The target is a DUF4468 domain-containing protein from Pedobacter cryoconitis.

Target sequence: MKRLLFLIFLFPFILRAQTDTVNTFVFPGIQDSIPGTSLILKNNILLFQKVYSSALNKEELASALRSFLPTVNSFELSDVTNQTTYQLKGKISNYFVNFLKYGDGYRGVAYLIYFPLNADVLIQIKDKKYRVTISNLIVQQYYESSIINKDNAALESFLTKDDRSKIQKSNKLMKTAQYINYELTTSFDLNSTAKVTDDF

Starting nanobody, numbered sequentially along the chain: EVQLAESGGGLVEPGGSLRLSCAASGRTDRVVYLGWGRQAPGKQRELVATIFRSGHTHYVDSVKGRFTISRDNAKNTVYLQMNSLKPEDTAVYYCNAIRPSTRIDSSESWGQGTQVTVSS

Backbone model:
Amino acid sequence: MKRLLFLIFLFPFILRAQTDTVNTFVFPGIQDSIPGTSLILKNNILLFQKVYSSALNKEELASALRSFLPTVNSFELSDVTNQTTYQLKGKISNYFVNFLKYGDGYRGVAYLIYFPLNADVLIQIKDKKYRVTISNLIVQQYYESSIINKDNAALESFLTKDDRSKIQKSNKLMKTAQYINYELTTSFDLNSTAKVTDDF
Amino acid sequence: EVQLAESGGGLVEPGGSLRLSCAASGRTDRVVYLGWGRQAPGKQRELVATIFRSGHTHYVDSVKGRFTISRDNAKNTVYLQMNSLKPEDTAVYYCNAIRPSTRIDSSESWGQGTQVTVSS
Repeated sequence: MKRLLFLIFLFPFILRAQTDTVNTFVFPGIQDSIPGTSLILKNNILLFQKVYSSALNKEELASALRSFLPTVNSFELSDVTNQTTYQLKGKISNYFVNFLKYGDGYRGVAYLIYFPLNADVLIQIKDKKYRVTISNLIVQQYYESSIINKDNAALESFLTKDDRSKIQKSNKLMKTAQYINYELTTSFDLNSTAKVTDDF
Repeated sequence: EVQLAESGGGLVEPGGSLRLSCAASGRTDRVVYLGWGRQAPGKQRELVATIFRSGHTHYVDSVKGRFTISRDNAKNTVYLQMNSLKPEDTAVYYCNAIRPSTRIDSSESWGQGTQVTVSS
């Protein structure tokens, strides 16, 4: 009786709780964030991270996501060797934000909106939720005859100040980030396709 | 800097078609996209179709499936094929070009416009 209770408390809680938060489930601290979005600044790098809720358990959710993800525009799953049952990896390539879908259209947004995005995508699946992490957000310099600059490629090079340590919170840049955030949010929302049918 | 010359507007019956053309000249080497906007009486000008240098296109929902934007890269000319025209498509149509002015800001050029009238 005492040995069973002692073993239960020691193994699952003490070993996990005593290890510090440097395990794979702990990300580096957030330096800054863009209000009203899932865009965060960590280690001078901008990334998107959002948890989506679902009624599905993790097995059902993994199956649903594998059926859904091939329908996501500009997205491809990576090779099978980079996947596990509950961890999916892929890439966004040449993603054009359709700014005409949003109320003001092109008004008050930054020039970067006219260029396509590349990014890496990680999807982690648990019972009744999945987390989408989108990193290495790269603005492709679509017309590049006169300007080639590594800092111009990374999305944070447009949206940060003070050597990428803080978000540049001008109205124009924040509105641009909100468009990008909405596009990424809706693209990976499993429930957003429940309404999409063949309209005619 | 960028000069835009439109042509092809006119009067057409509902269900009819028109093809608008816009020739871009001047400093076109830095143009990131070309587009068509329209302004109906009493309304703000809205972009309706855009085409990027890659050939990628966007449309507003009200014209999707009826309008087709295309470009001739050799001529720096953009076209708007407008099919299945409706009275609500009646507007002055403007050609639009976007180029950088700073790293964050863009400058836009607009043509003088061409009238499209769809009358029943």

All structures and binding outcomes here are computed predictions, and none has been measured.

## Design 1: Y33D

In the nanobody's CDR1, Y33 rests against the target's F99 and Y114. With Y33D, the predicted strength of binding stays about the same, so the starting sequence remains the baseline. Aspartate keeps the target's Y114 but lets go of F99. A new salt bridge from binder E108 to target R107 may help offset the missing ring.

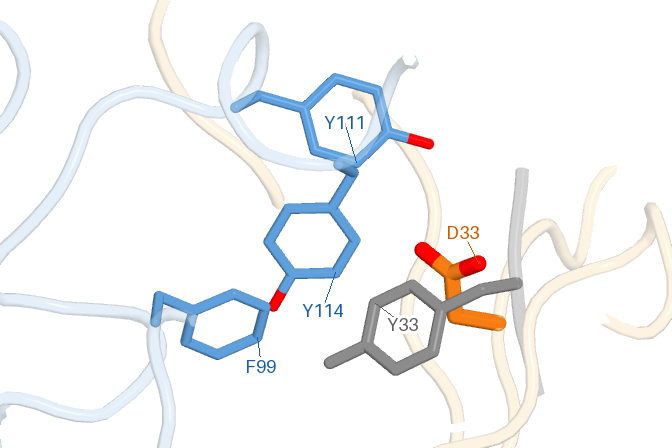
Y33D beside target F99, Y111 and Y114, with the old side chain gray, the new one orange and target residues blue. Each close-up shows one of several predicted models, with close polar atoms joined by dashes; only those that persist from model to model count as bonds in the text.

## Design 2: H58F/I98L/P100Y

H58 in CDR2 lies against target F96, N98 and L100, while in CDR3, I98 meets target Y114 and P100 meets target Y111. Compared with the baseline, the triple variant shows a loss of predicted affinity and is set aside. Each new side chain keeps the same partners, but binder I104 loses its backbone hydrogen bond to target Y111. The replacements may disturb CDR3, though none can be singled out.

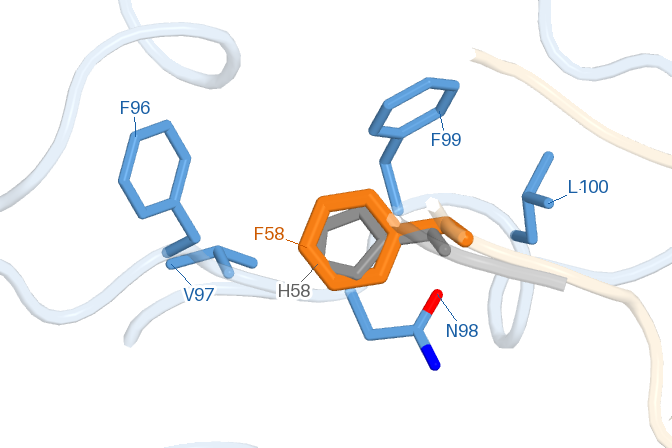
H58F with target F96, V97, N98, F99 and L100.

## Design 3: F52D

F52 in CDR2 sits against an aromatic cluster on the target, formed by F96, F99 and Y114. F52D yields a tighter binder in the prediction and becomes the baseline. Aspartate only grazes target F96, so the local contacts do not explain the gain. The benefit may be indirect, since R103 in CDR3 now hydrogen-bonds through its backbone to target Y142 and lies against E144.

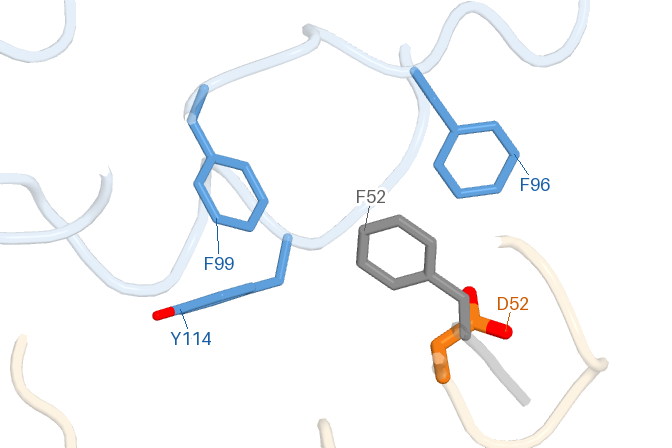
F52D with target F96, F99 and Y114.

## Design 4: Y33E/T102K/D105E

Binder Y33 now hydrogen-bonds to the backbone of target Y114 as well as packing there. In CDR3, T102 brushes target Y111 and E144, and D105 forms a salt bridge with target K172. For this variant, predicted binding weakens sharply, and the baseline stands. No reliable pose emerges, so there are no new contacts to interpret and the cause is unresolved.

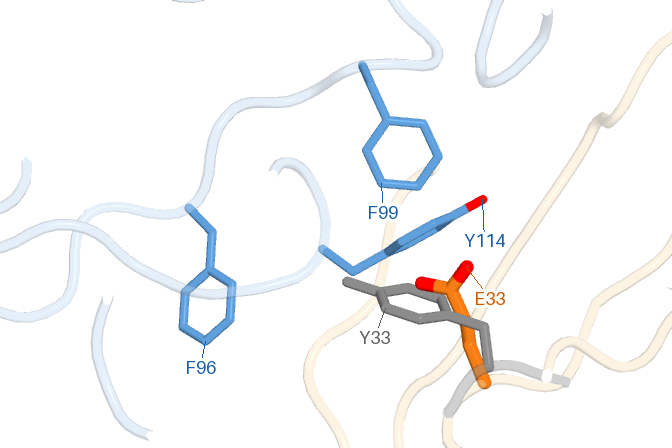
Y33E laid onto the baseline pose, with target F96, F99 and Y114.

## Design 5: P100I

Binder P100 rests on target Y111. Relative to the baseline, P100I shows lower predicted affinity and is dropped. Isoleucine keeps Y111 and reaches target I148, but binder V32 leaves Y111, and binder R103 loses target Y142 and E144. In this pose, proline may hold CDR3 in a shape worth more than the extra hydrophobic contact.

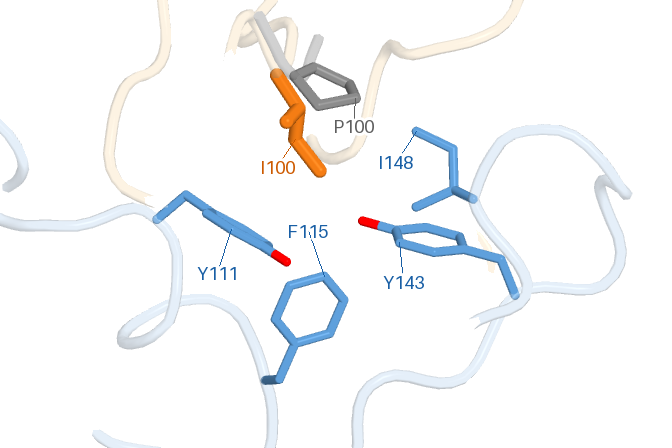
P100I with target Y111, F115, Y143 and I148.

## Design 6: D52W

Binder D52 makes only glancing contact with target F96. D52W is predicted to give a looser binder, so aspartate stays. Tryptophan lies against target F96 and F99 and hydrogen-bonds to the backbone of Y114. That looks favorable, and the contacts do not account for the decline. As in design 3, a ring here does worse than aspartate in this background.

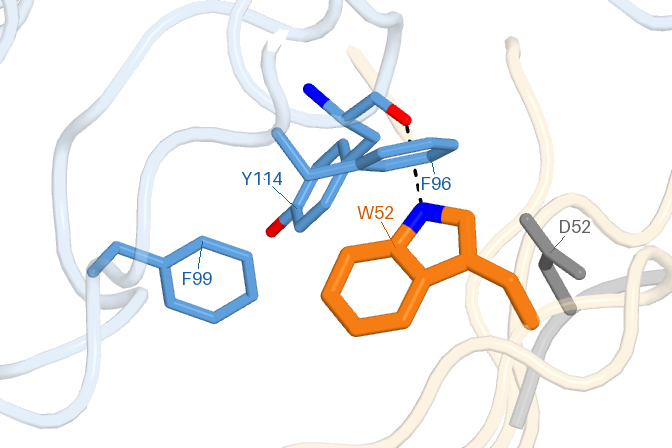
D52W with target F96, F99 and Y114.

## Design 7: S106E

S106 in CDR3 sits against target Y111. With S106E, the computed strength of binding falls steeply, and the variant is discarded. It has no dependable pose. Glutamate is longer than serine and costly to strip of water, so it probably fits poorly in a close approach to an aromatic surface.

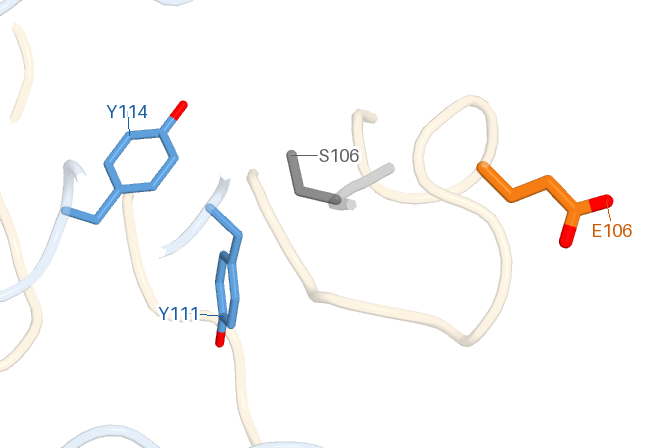
S106E laid onto the baseline pose, with target Y111 and Y114.

## Design 8: R30S/D52T/R53H

R30 in CDR1 skims target Y143, S146 and I147, and binder D52 skims F96. R53 in CDR2 rests on target Y143, close to the like charge of K150. The variant shows essentially no change in predicted affinity, and the baseline is kept. Serine meets target S145, threonine grazes F96 and Y114, and histidine meets I147. Neither arginine seems essential in this pose, although opposing effects could cancel.

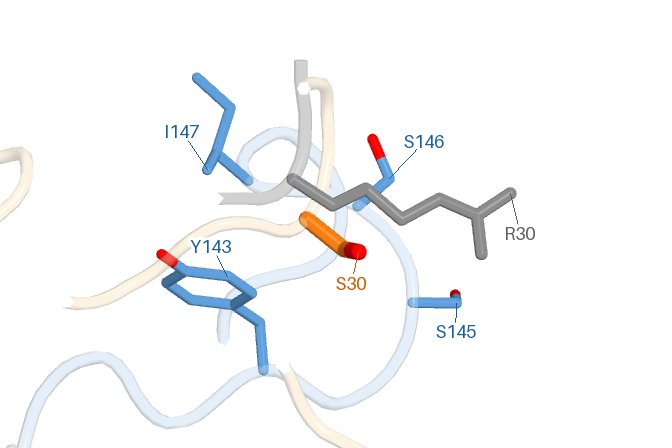
R30S with target Y143, S145, S146 and I147.

## Design 9: R30H/D105L/E108A

Binder R30 has only light contacts around target I147. In CDR3, D105 pairs with target K172, and E108 both packs against and hydrogen-bonds to target Y106. Together the replacements yield a much looser predicted binder, which is not kept. No convincing pose is found. Removing both carboxylates from their polar partners is a plausible cause, but neither is tested alone.

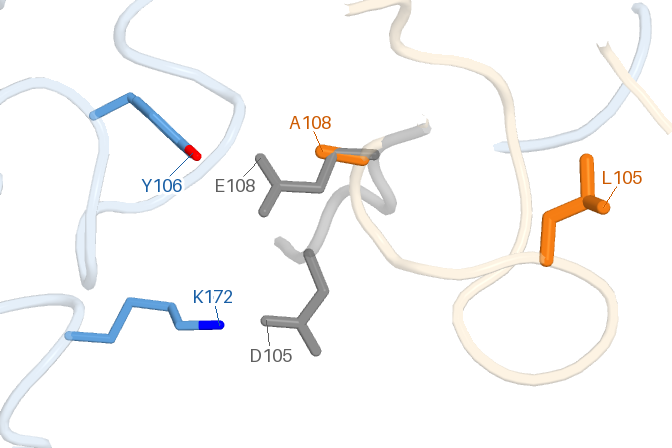
D105L and E108A laid onto the baseline pose, with target Y106 and K172.

## Design 10: Y33F/H58K/R103D

Binder Y33 contacts target F99 and Y114, and H58 covers target F96 and N98 through L100, with a hydrogen bond to the V97 backbone. Binder R103 forms a salt bridge with target E144 and also engages Y142, S157 and F158. Predicted binding weakens for this variant, leaving the baseline unchanged.

The pose shifts. Phenylalanine meets target Y111 and Y114, lysine retains only N98 and F99, and aspartate pairs with K150 while keeping F158. Binder V32 loses target Y111 and Y114, and binder D52 comes near target E144. Lost packing and this repulsion probably outweigh the new salt bridge.

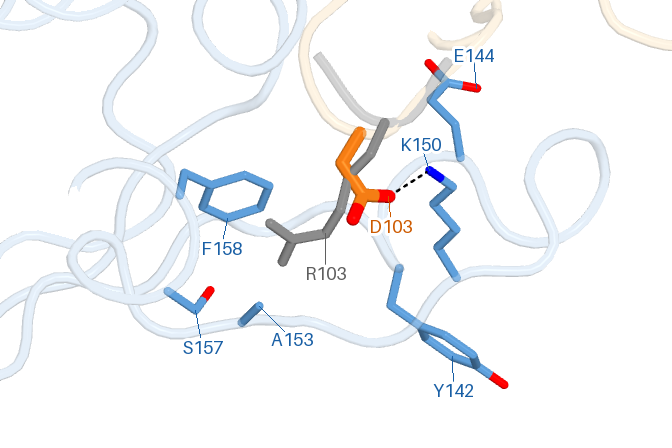
R103D with target Y142, E144, K150, A153, S157 and F158.

## Design 11: R53W/H56V/I98W

In CDR2, R53 rests on target Y143 and H56 on target F96, while I98 in CDR3 meets target Y114. Against the baseline, this binder shows a large loss of predicted affinity and is set aside. Its placement on the target is uncertain. The tryptophans may be too bulky, but the effect cannot be separated from that of H56V.

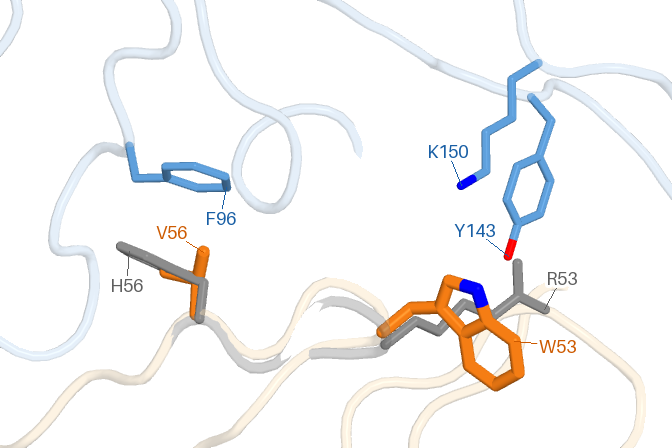
R53W and H56V laid onto the baseline pose, with target F96, Y143 and K150.

## Design 12: Y33F/H58I/I98V

Binder Y33 and I98 both lean on target Y114, and H58 lies along the target's stretch from F96 to L100. Y33 and H58 also hydrogen-bond to the target backbone. These replacements yield a tighter predicted binder, and all are carried into the new baseline.

Phenylalanine keeps target F99 and Y114, isoleucine covers N98, F99 and L100, and valine keeps Y114. Both hydrogen bonds are gone. Nonpolar side chains may suit this largely hydrophobic surface better, though the credit belongs to the set.

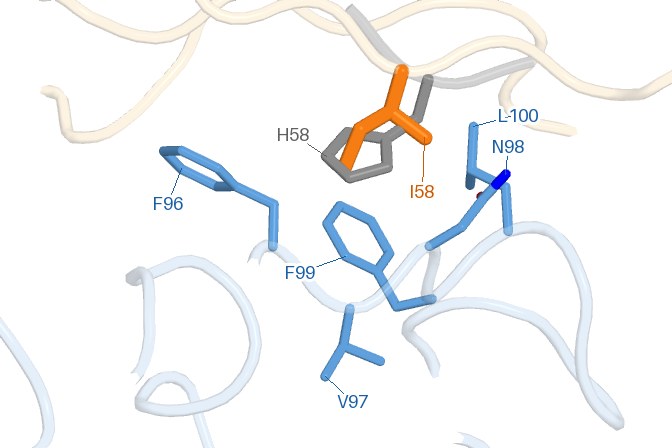
H58I with target F96, V97, N98, F99 and L100.

## Design 13: D52F/I58D/S106P

Binder D52 grazes target F96, I58 covers target N98, F99 and L100, and S106 meets target Y111. The predicted strength of binding holds roughly level, so the baseline stays. Phenylalanine regains the target's aromatic cluster and proline touches Y111 and Y114, while aspartate retains only N98. Packing gained at binder positions 52 and 106 may balance that lost at 58.

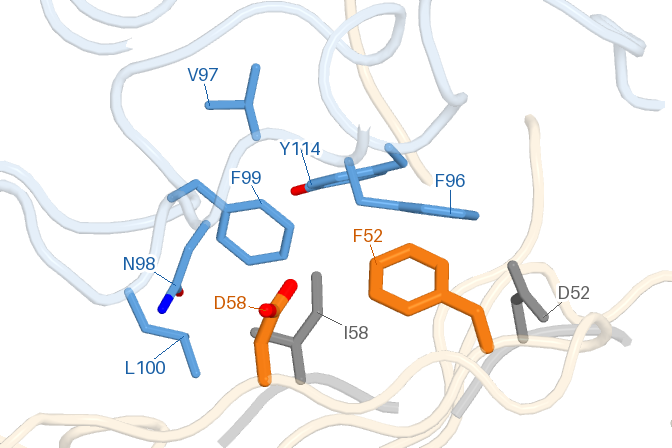
I58D and D52F with target F96, V97, N98, F99, L100 and Y114.

## Design 14: P100L

Binder P100 now lies against target Y111 and E144. Compared with the baseline, P100L shows a steep loss of predicted affinity and is dropped. Leucine meets target Y111 and Y143, but binder R103 loses its salt bridge to E144 and its packing on S157. As with isoleucine, replacing this proline alone seems to unsettle the loop's other contacts.

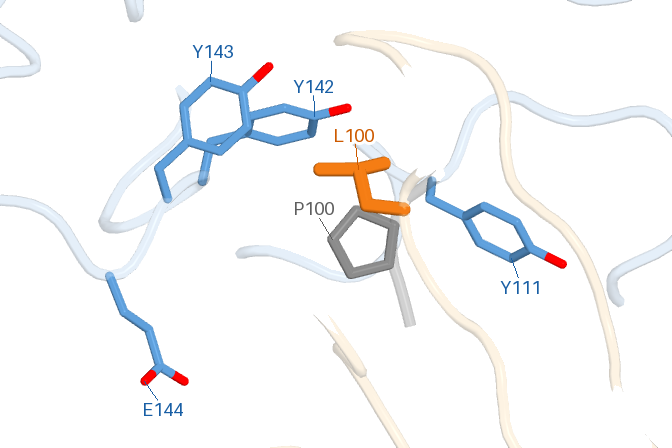
P100L with target Y111, Y142, Y143 and E144.

## Design 15: D52F/P100L/T102P

Binder D52 lightly touches target F96, P100 rests on target Y111 and E144, and T102 brushes Y111. The combination yields a far tighter predicted binder and becomes the baseline.

The pose shifts, and leucine now nestles among target Y111, Y114, F115 and I148. Phenylalanine covers F96, F99 and Y114. In CDR1, R30 and V32 engage target I147, and F33 reaches Y106. Binder R103 again loses its salt bridge, this time apparently repaid by hydrophobic packing. P102 has no lasting target contact, but may shape the loop so that leucine fits. Since P100L alone did badly, its value evidently depends on one or both accompanying replacements.

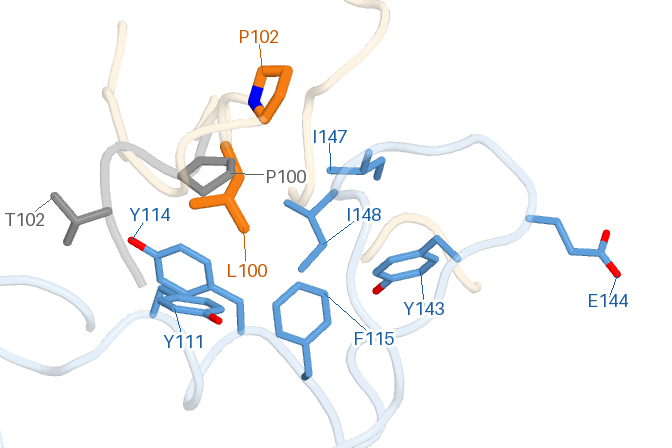
P100L and T102P with target Y111, Y114, F115, Y143, E144, I147 and I148.

## Design 16: I58K/L100P/P102G

Binder I58 covers target N98, F99 and L100. The binder's own L100 sits among target Y111, Y114, F115 and I148, with P102 making no stable contact. For this variant, predicted binding drops sharply, and the baseline is retained.

Lysine contacts target F96 and N98 but leaves F99 and L100. Proline returns to target Y111 and E144, and glycine skims Y142 and E144. The pose moves, and CDR1 loses its new contacts with target I147 and Y106. Less hydrophobic packing and a more flexible loop may both contribute.

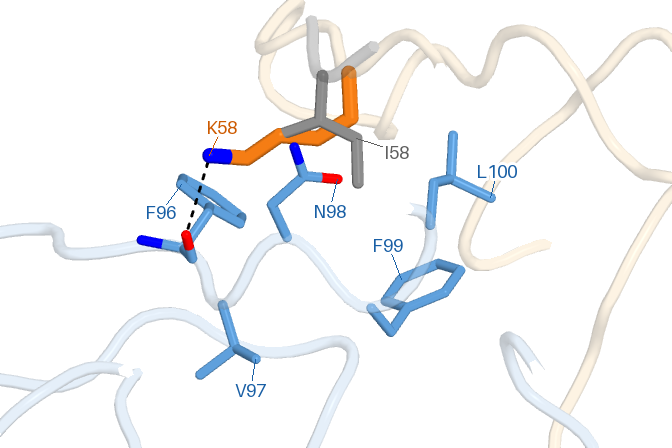
I58K with target F96, V97, N98, F99 and L100.

## What the predictions favor

The best design overall is design 15, predicted to bind far better than the start. It carries Y33F/H58I/I98V/P100L/T102P, with the original F52 restored.

Final sequence: EVQLAESGGGLVEPGGSLRLSCAASGRTDRVVFLGWGRQAPGKQRELVATIFRSGHTIYVDSVKGRFTISRDNAKNTVYLQMNSLKPEDTAVYYCNAVRLSPRIDSSESWGQGTQVTVSS

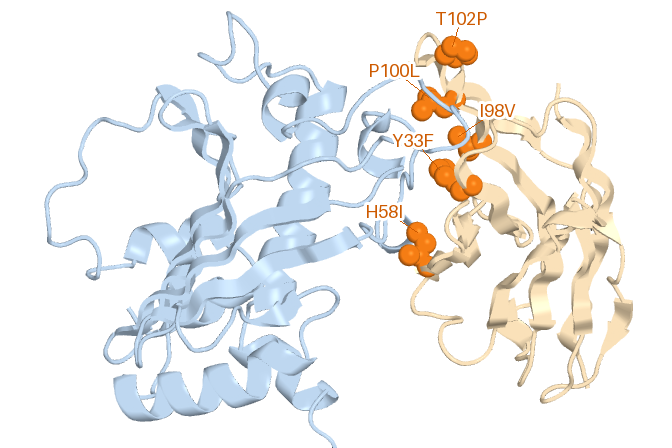
The final complex, with the target pale blue, the binder pale orange and side chains that differ from the start as orange spheres.

The predictions favor nonpolar coverage of the target's aromatic surface. In the final pose, binder F33 and F52 lie against target F99 and Y114, and a compact V98 meets Y106 and Y114. Binder I58 covers target N98 through L100. Leucine at binder position 100 fits among target Y111, Y114, F115 and I148, but is favored only alongside F52 and P102.

Polar contacts complete the interface. Binder N96 and E108 hydrogen-bond to target Y106, E108 pairs with R107, the small S106 bonds to Y114, and R30 bonds to the backbone of I147.

The clearest things to avoid are glutamate at binder position 106 and replacing P100 on its own. Tryptophan at 52 also scores poorly. Lysine at 58, tryptophans at 53 and 98, and loss of the acids at 105 and 108 are suspect, though seen only in combinations. Added contacts alone are a poor guide here, because the predicted value of a side chain depends on the pose that the loops adopt together.